The target is a DUF4232 domain-containing protein from Streptomyces, possibly a single domain of it: MRFARLLTTAALSGAAVLATAAVPAQAAPQADRGPVRALCSTANADFTVRNVSRPINHQLITVTNTGSEPCNLLKAPLLGFDDDTYVGARAIEESAPQAVVTLKPGESGYAGLTLSAGDGSGENGRYVRTAHVFLDSGDGSEGGPDSVRLPKGTWIDDSAAVTYWQSNAADALVW

The starting binder is a nanobody, numbered sequentially along its chain: EVQLVESGGGVVQPGGSLRLSCVASRIIRRLYVVAWYRQTPGNQRDWLATIFFADRTSYADSVKGRFTVSRDNAKNTVYLQMNSLRPEDTALYYCRDLFGDYWGQGTLVTVSS

Predicted complex (target, then binder):
Amino acid sequence: MRFARLLTTAALSGAAVLATAAVPAQAAPQADRGPVRALCSTANADFTVRNVSRPINHQLITVTNTGSEPCNLLKAPLLGFDDDTYVGARAIEESAPQAVVTLKPGESGYAGLTLSAGDGSGENGRYVRTAHVFLDSGDGSEGGPDSVRLPKGTWIDDSAAVTYWQSNAADALVW
Amino acid sequence: EVQLVESGGGVVQPGGSLRLSCVASRIIRRLYVVAWYRQTPGNQRDWLATIFFADRTSYADSVKGRFTVSRDNAKNTVYLQMNSLRPEDTALYYCRDLFGDYWGQGTLVTVSS
Repeated sequence: MRFARLLTTAALSGAAVLATAAVPAQAAPQADRGPVRALCSTANADFTVRNVSRPINHQLITVTNTGSEPCNLLKAPLLGFDDDTYVGARAIEESAPQAVVTLKPGESGYAGLTLSAGDGSGENGRYVRTAHVFLDSGDGSEGGPDSVRLPKGTWIDDSAAVTYWQSNAADALVW
Repeated sequence: EVQLVESGGGVVQPGGSLRLSCVASRIIRRLYVVAWYRQTPGNQRDWLATIFFADRTSYADSVKGRFTVSRDNAKNTVYLQMNSLRPEDTALYYCRDLFGDYWGQGTLVTVSS
């Protein structure tokens, strides 16, 4: 075999690599190319919640990556409200996206919050002013919750539900 | 001042069960979000399970299917039910209130013949 496959290459880390050339420098590890991503955390994310006109009885939660690196959002936001009730939102498991939602710096993800069931089955309803948002990390290592102001006049009860994180608002609002 | 107290640790045979309790002092008005950890000598604390608002739960792979976290809001108490215990589960077990960032002092679990 004369064509030496000089595969070798060369590991000439600092060596005159010369002969091989074939190992493109683009094979060099790039910081932006890993299959592994850090999880988004409340320390590098901003949250907003706003009313939407359709569907009724819904709010849109928006999370924005304010950090300098891409991060992954897992499952659904973990929501509580104010500091004098156990009321929270259950996850709508059927809303799980086809792929993990990754936010590049400055990108946003979305979750739809249904404030109460339309059939009136909810209990312990009340007006609330603040949502407490945990991001699911799978290991309790996230920082504390981030608190976000809710639209004035928000009524919520034990039947509240929230979607998994979505890459666009329309997908968050179909549940 | 003591804020969280774990209890229910003890010595148990392999394959046995224990239920740990995490009880809040009056400083912690409500236990909304509680995580369980364990620590063996010379190692960092390992996360095991968390219970969140609306009783949403999450588990580490090492305990999924064997451990169950639950709560009784009227007693301001969170439980860790541990089934099918193994010698490797021998550790000091802690609860943590993630909402207020308080830790308990730990309760010892020993799994041995």

All structures and effects on binding described here are computed, not measured.

What happens when the starting design takes R30->I/F52->I, in CDR1 and CDR2? Predicted affinity falls sharply. Binder position 30 slips from the target's D84 and Y86 to D83 and T85, while position 52 still meets target L78. Losing a positive charge beside an acidic loop may hurt, as may losing a broad ring, but the paired edits hide which matters more.

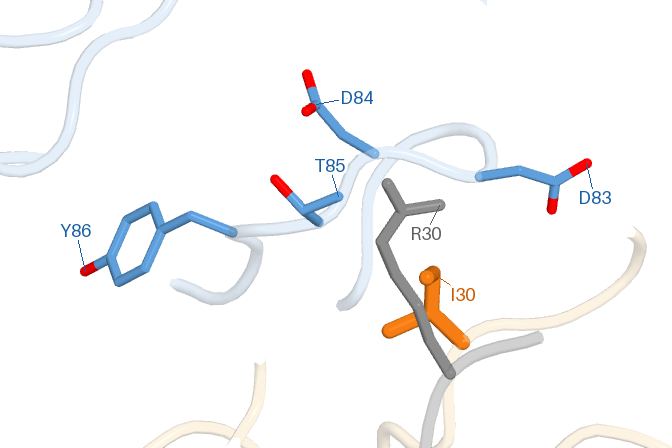
R30->I beside target D83, D84, T85 and Y86, with the old side chain gray, the new one orange and the target blue. Each close-up shows one of several predicted models, with close polar atoms joined by dashes; the discussion ignores those that don't recur across predictions.

How does V33->W/F53->L, in the same two loops, compare? Predicted affinity drops steeply, and no reliable complex emerges. Binder V33 originally rests on target F134, and binder F53 covers the strand residues L79, G80 and F134. Tryptophan may crowd this patch, or leucine may cover it poorly.

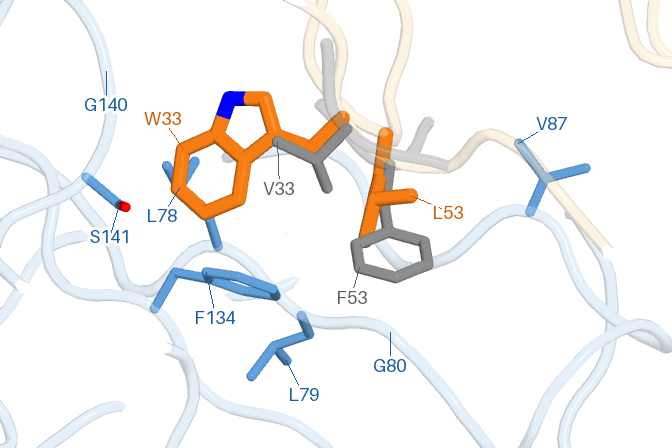
F53->L and V33->W near target L78, L79, G80 and F134.

What about Y32->R in CDR1 with R56->Y in CDR2? Predicted affinity rises, and this design becomes the current lead. Binder Y56 gives up arginine's salt bridge to target D136 but hydrogen-bonds to both K75 and D136, still lying against L78. A neutral hydroxyl can donate and accept hydrogen bonds, which plausibly suits that oppositely charged pair. Meanwhile, the backbone hydrogen bond from binder position 32 moves from target D83 to D82.

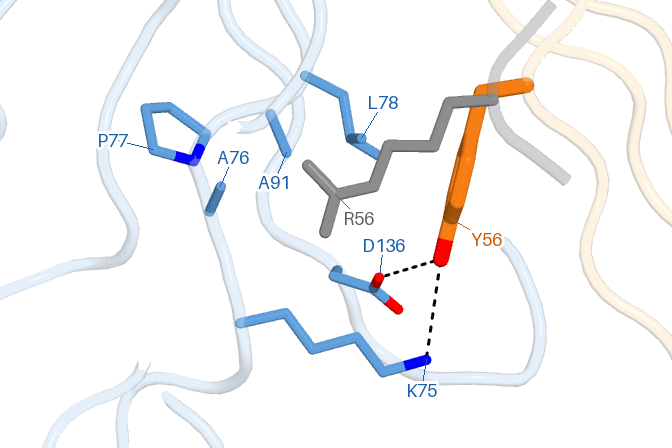
R56->Y with target K75, L78 and D136.

How does the current lead respond to R29->N in CDR1 and F53->M in CDR2? There is a large fall in predicted affinity, with no dependable pose. Binder R29 had no consistent contact with the target, so suspicion rests on replacing the flat F53 ring with a flexible chain, although position 29 could affect its loop's shape.

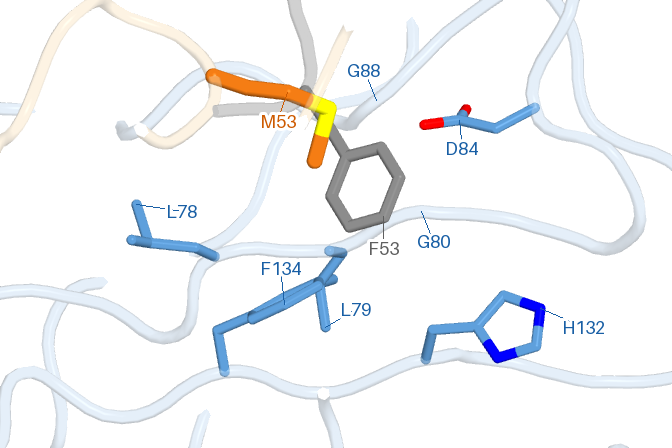
F53->M near target L79, G80, H132 and F134.

Where does F52->M/Y56->R, both in CDR2, take the design? Predicted affinity falls. Binder M52 keeps target L78 but loses F134, which the phenylalanine reached in the current lead. The restored R56 turns toward target R90, a like charge, and the hydrogen bonds to K75 and D136 disappear. Either loss could be responsible.

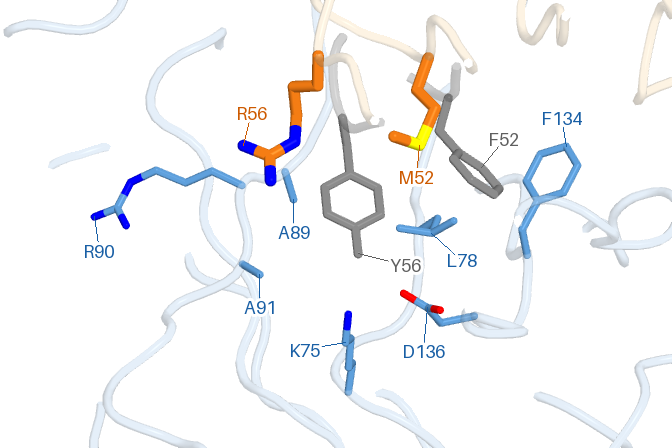
Y56->R and F52->M among target K75, L78, R90, F134 and D136.

What comes of R30->K in CDR1 with F53->Y in CDR2? Predicted affinity holds about level, and the current lead stays. Binder K30 keeps the positive charge and bonds to the backbone of target D84 instead of D83. Binder Y53 still covers target L79 and G80, exchanging F134 for Y86 and V87. Preserving the charge and a similarly sized ring seems to be enough.

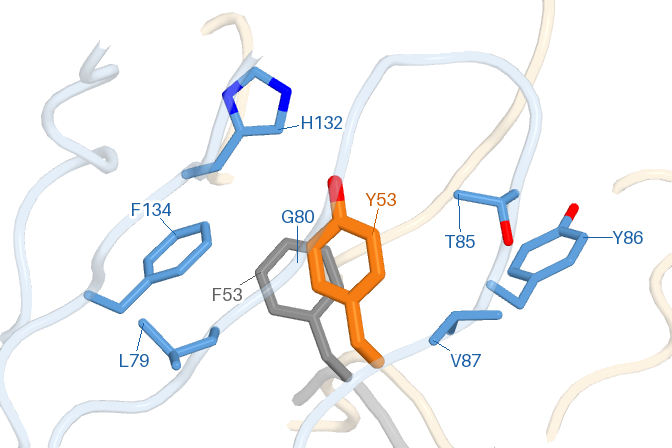
F53->Y with target L79, G80, Y86, V87 and F134.

What if R32->Y in CDR1 accompanies L98->K in CDR3? Predicted affinity rises, and both edits are carried forward. Binder K98 lies against target F134 as leucine did, while adding a salt bridge to E142 and a hydrogen bond to its backbone. Lysine offers a greasy stem and a charged tip, a likely fit for an aromatic residue near an acidic one. Binder Y32 also regains its original contacts with target D83 and Y86, so the credit may be shared.

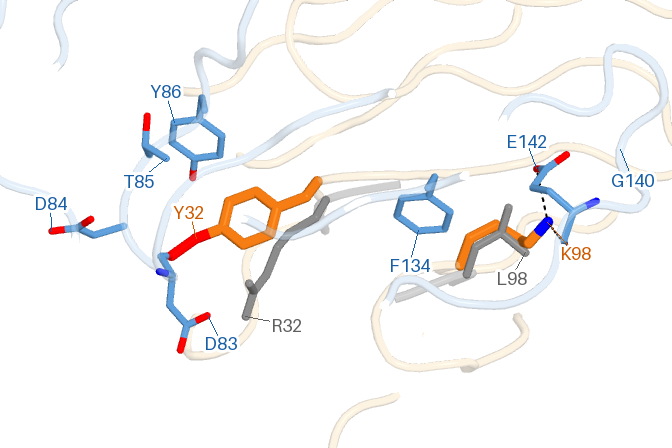
L98->K and R32->Y with target D83, Y86, F134 and E142.

How does the current lead fare with T50->D/F53->W, both in CDR2? Predicted affinity plunges, and the binder finds no convincing placement. Binder T50 only grazed target E142, but aspartate would bring a negative charge near it. Tryptophan may also be too large for the space F53 fills against target L79, G80, H132 and F134.

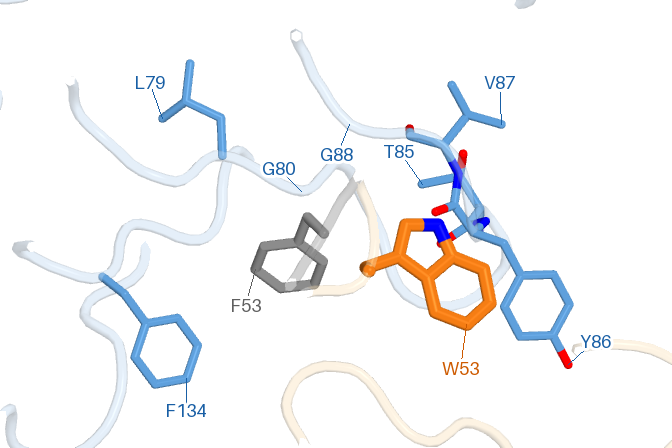
F53->W, laid onto the earlier design's pose, near target L79, G80, Y86 and F134.

What does Y56->M in CDR2 do alongside F99->V in CDR3? The result is a steep fall in predicted affinity. Binder M56 retains target L78 but has no hydroxyl for K75 and D136. Where binder F99 pressed on target H132 and P145, the short valine only brushes F134 and P145. Both polar bonding and nonpolar coverage appear to suffer.

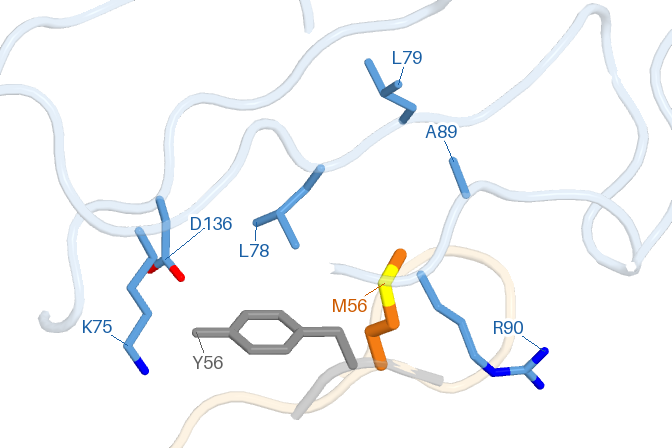
Y56->M with target K75, L78 and D136.

And R30->L in CDR1 with F52->N in CDR2? Predicted affinity falls far, leaving no trustworthy pose. Binder R30 had rested on target Y86, and binder F52 on L78, F134 and E142. Small, polar asparagine probably suits that largely nonpolar surface badly, while leucine removes the charge at position 30. As in the first step, the two effects cannot be separated.

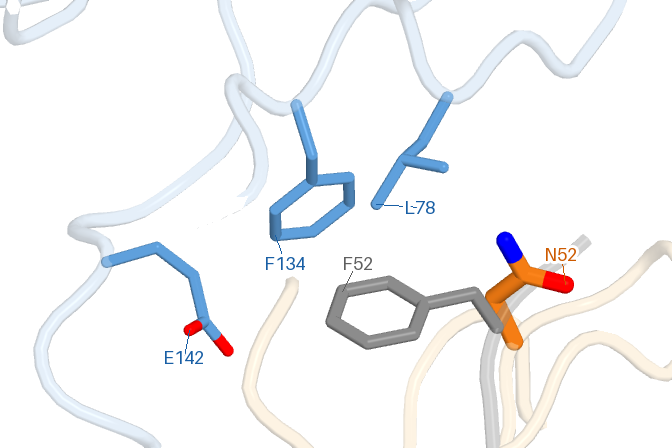
F52->N, laid onto the earlier design's pose, beside target L78, F134 and E142.

What follows from the neighboring CDR3 edits F99->M/G100->Y? Predicted affinity rises, making this the current lead. Binder M99 keeps target H132 and P145 and adds F134, perhaps because a long, flexible chain molds itself to those rings. Binder Y100 makes slight contact with target D83, where glycine had no lasting contact, and binder Y32 gains a hydrogen bond to the backbone of target T85. Either edit could contribute.

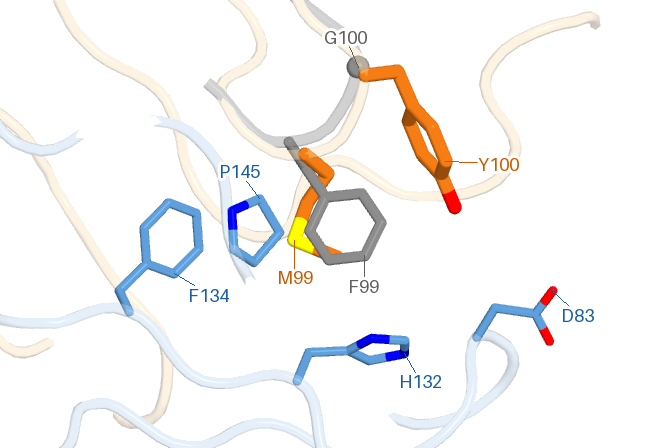
F99->M and G100->Y with target D83, H132, F134 and P145.

What is the effect of Y56->H in CDR2 with M99->I in CDR3? Predicted affinity goes down. Binder H56 preserves the contact with target L78 and a hydrogen bond to D136, but no longer bonds to K75. Binder I99 keeps target F134 and P145 while losing H132. Both replacements are shorter, suggesting that reach matters here.

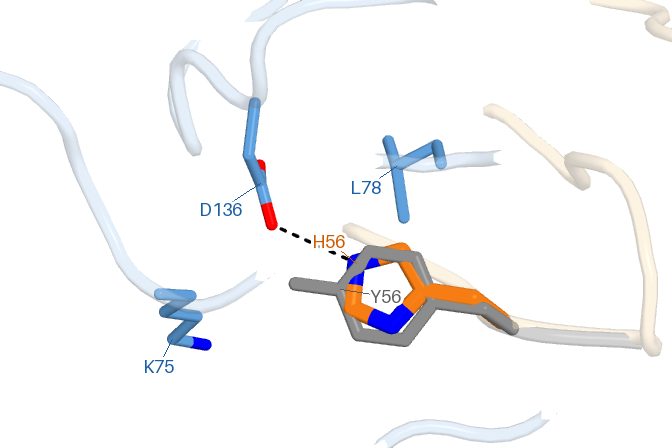
Y56->H with target K75, L78 and D136.

What happens when Y56->R/K98->L restores the starting residues at these CDR2 and CDR3 positions? Predicted affinity falls heavily, and the binder shifts on the target. Binder R56 keeps only target L78. Binder L98 cannot form the salt bridge to target E142 and merely skims F134 and the nearby glycine-rich loop. This suggests that Y56 and K98, taken together, help hold the pose.

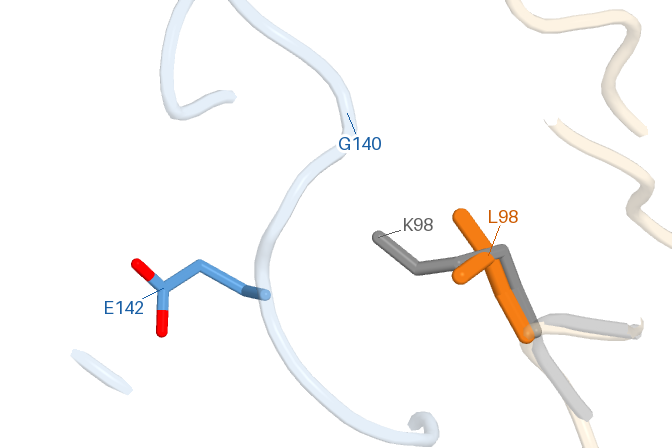
K98->L near target G140 and E142, with the old binder laid onto the new pose.

How about Y32->N in CDR1 with A54->V in CDR2? Predicted affinity is essentially unchanged, so the current lead remains. Binder N32 keeps a hydrogen bond to the backbone of target T85 but gives up tyrosine's other contacts along D83 to Y86. Binder V54 adds target A89 to G88 and R90 while losing a backbone hydrogen bond involving R90, and binder Y100 now hydrogen-bonds to target D83. Gains and losses may cancel.

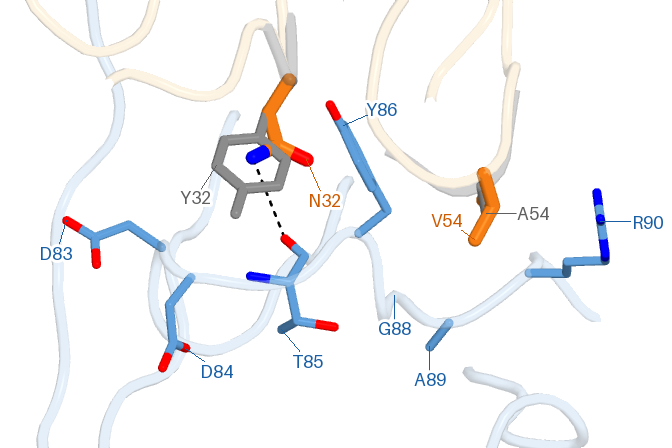
Y32->N and A54->V with target D83 to Y86 and G88 to R90.

What does A54->F in CDR2 bring with Y100->K in CDR3? A fall in predicted affinity follows. Binder F54 touches the same target residues that valine did and likewise loses the bond involving R90. Binder K100 makes no stable contact, despite the acidic target D83 nearby. The ring at 54 may be too bulky, or Y100 may matter more than its light contact implies; the contacts do not settle it.

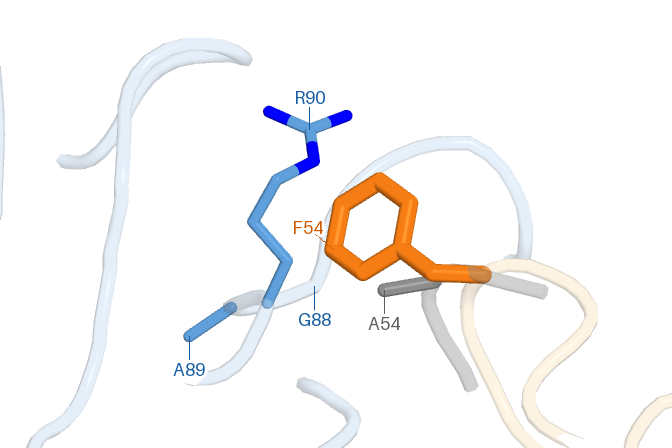
A54->F beside target G88, A89 and R90.

The best design overall comes from the F99->M/G100->Y step. It differs from the start by R56->Y/L98->K/F99->M/G100->Y, with much higher predicted affinity and a confidently modelled interface: EVQLVESGGGVVQPGGSLRLSCVASRIIRRLYVVAWYRQTPGNQRDWLATIFFADYTSYADSVKGRFTVSRDNAKNTVYLQMNSLRPEDTALYYCRDKMYDYWGQGTLVTVSS

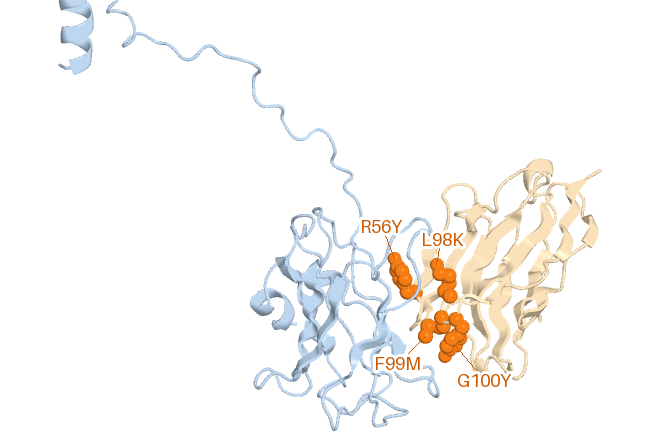
The whole final complex, with the target pale blue, the binder pale orange and the side chains that differ from the start as orange spheres.

For this target, the predictions favor a nonpolar core over the strand residues L78, L79, G80, H132 and F134. The binder supplies it with V33, phenylalanine at 52, phenylalanine or perhaps tyrosine at 53, and a side chain at 99 long enough to reach target H132, with methionine in the best design.

Around that core, they favor polar groups matched to the target's loops: binder Y56 for target K75 and D136, binder K98 for target E142, and arginine or lysine at binder position 30 near the target's acidic D83 and D84. Binder position 32 accepts several side chains that hydrogen-bond to the target's backbone, position 54 seems to prefer a small one, and Y100 is worth keeping though its role is unclear.

Since every step pairs two edits, the warnings are inferences. The predictions argue against removing the rings at binder positions 52 and 53, placing tryptophan at 33 or 53, putting an acid at 50, making 30 nonpolar, replacing Y56, dropping the charge at 98, or shortening 99 to valine or isoleucine.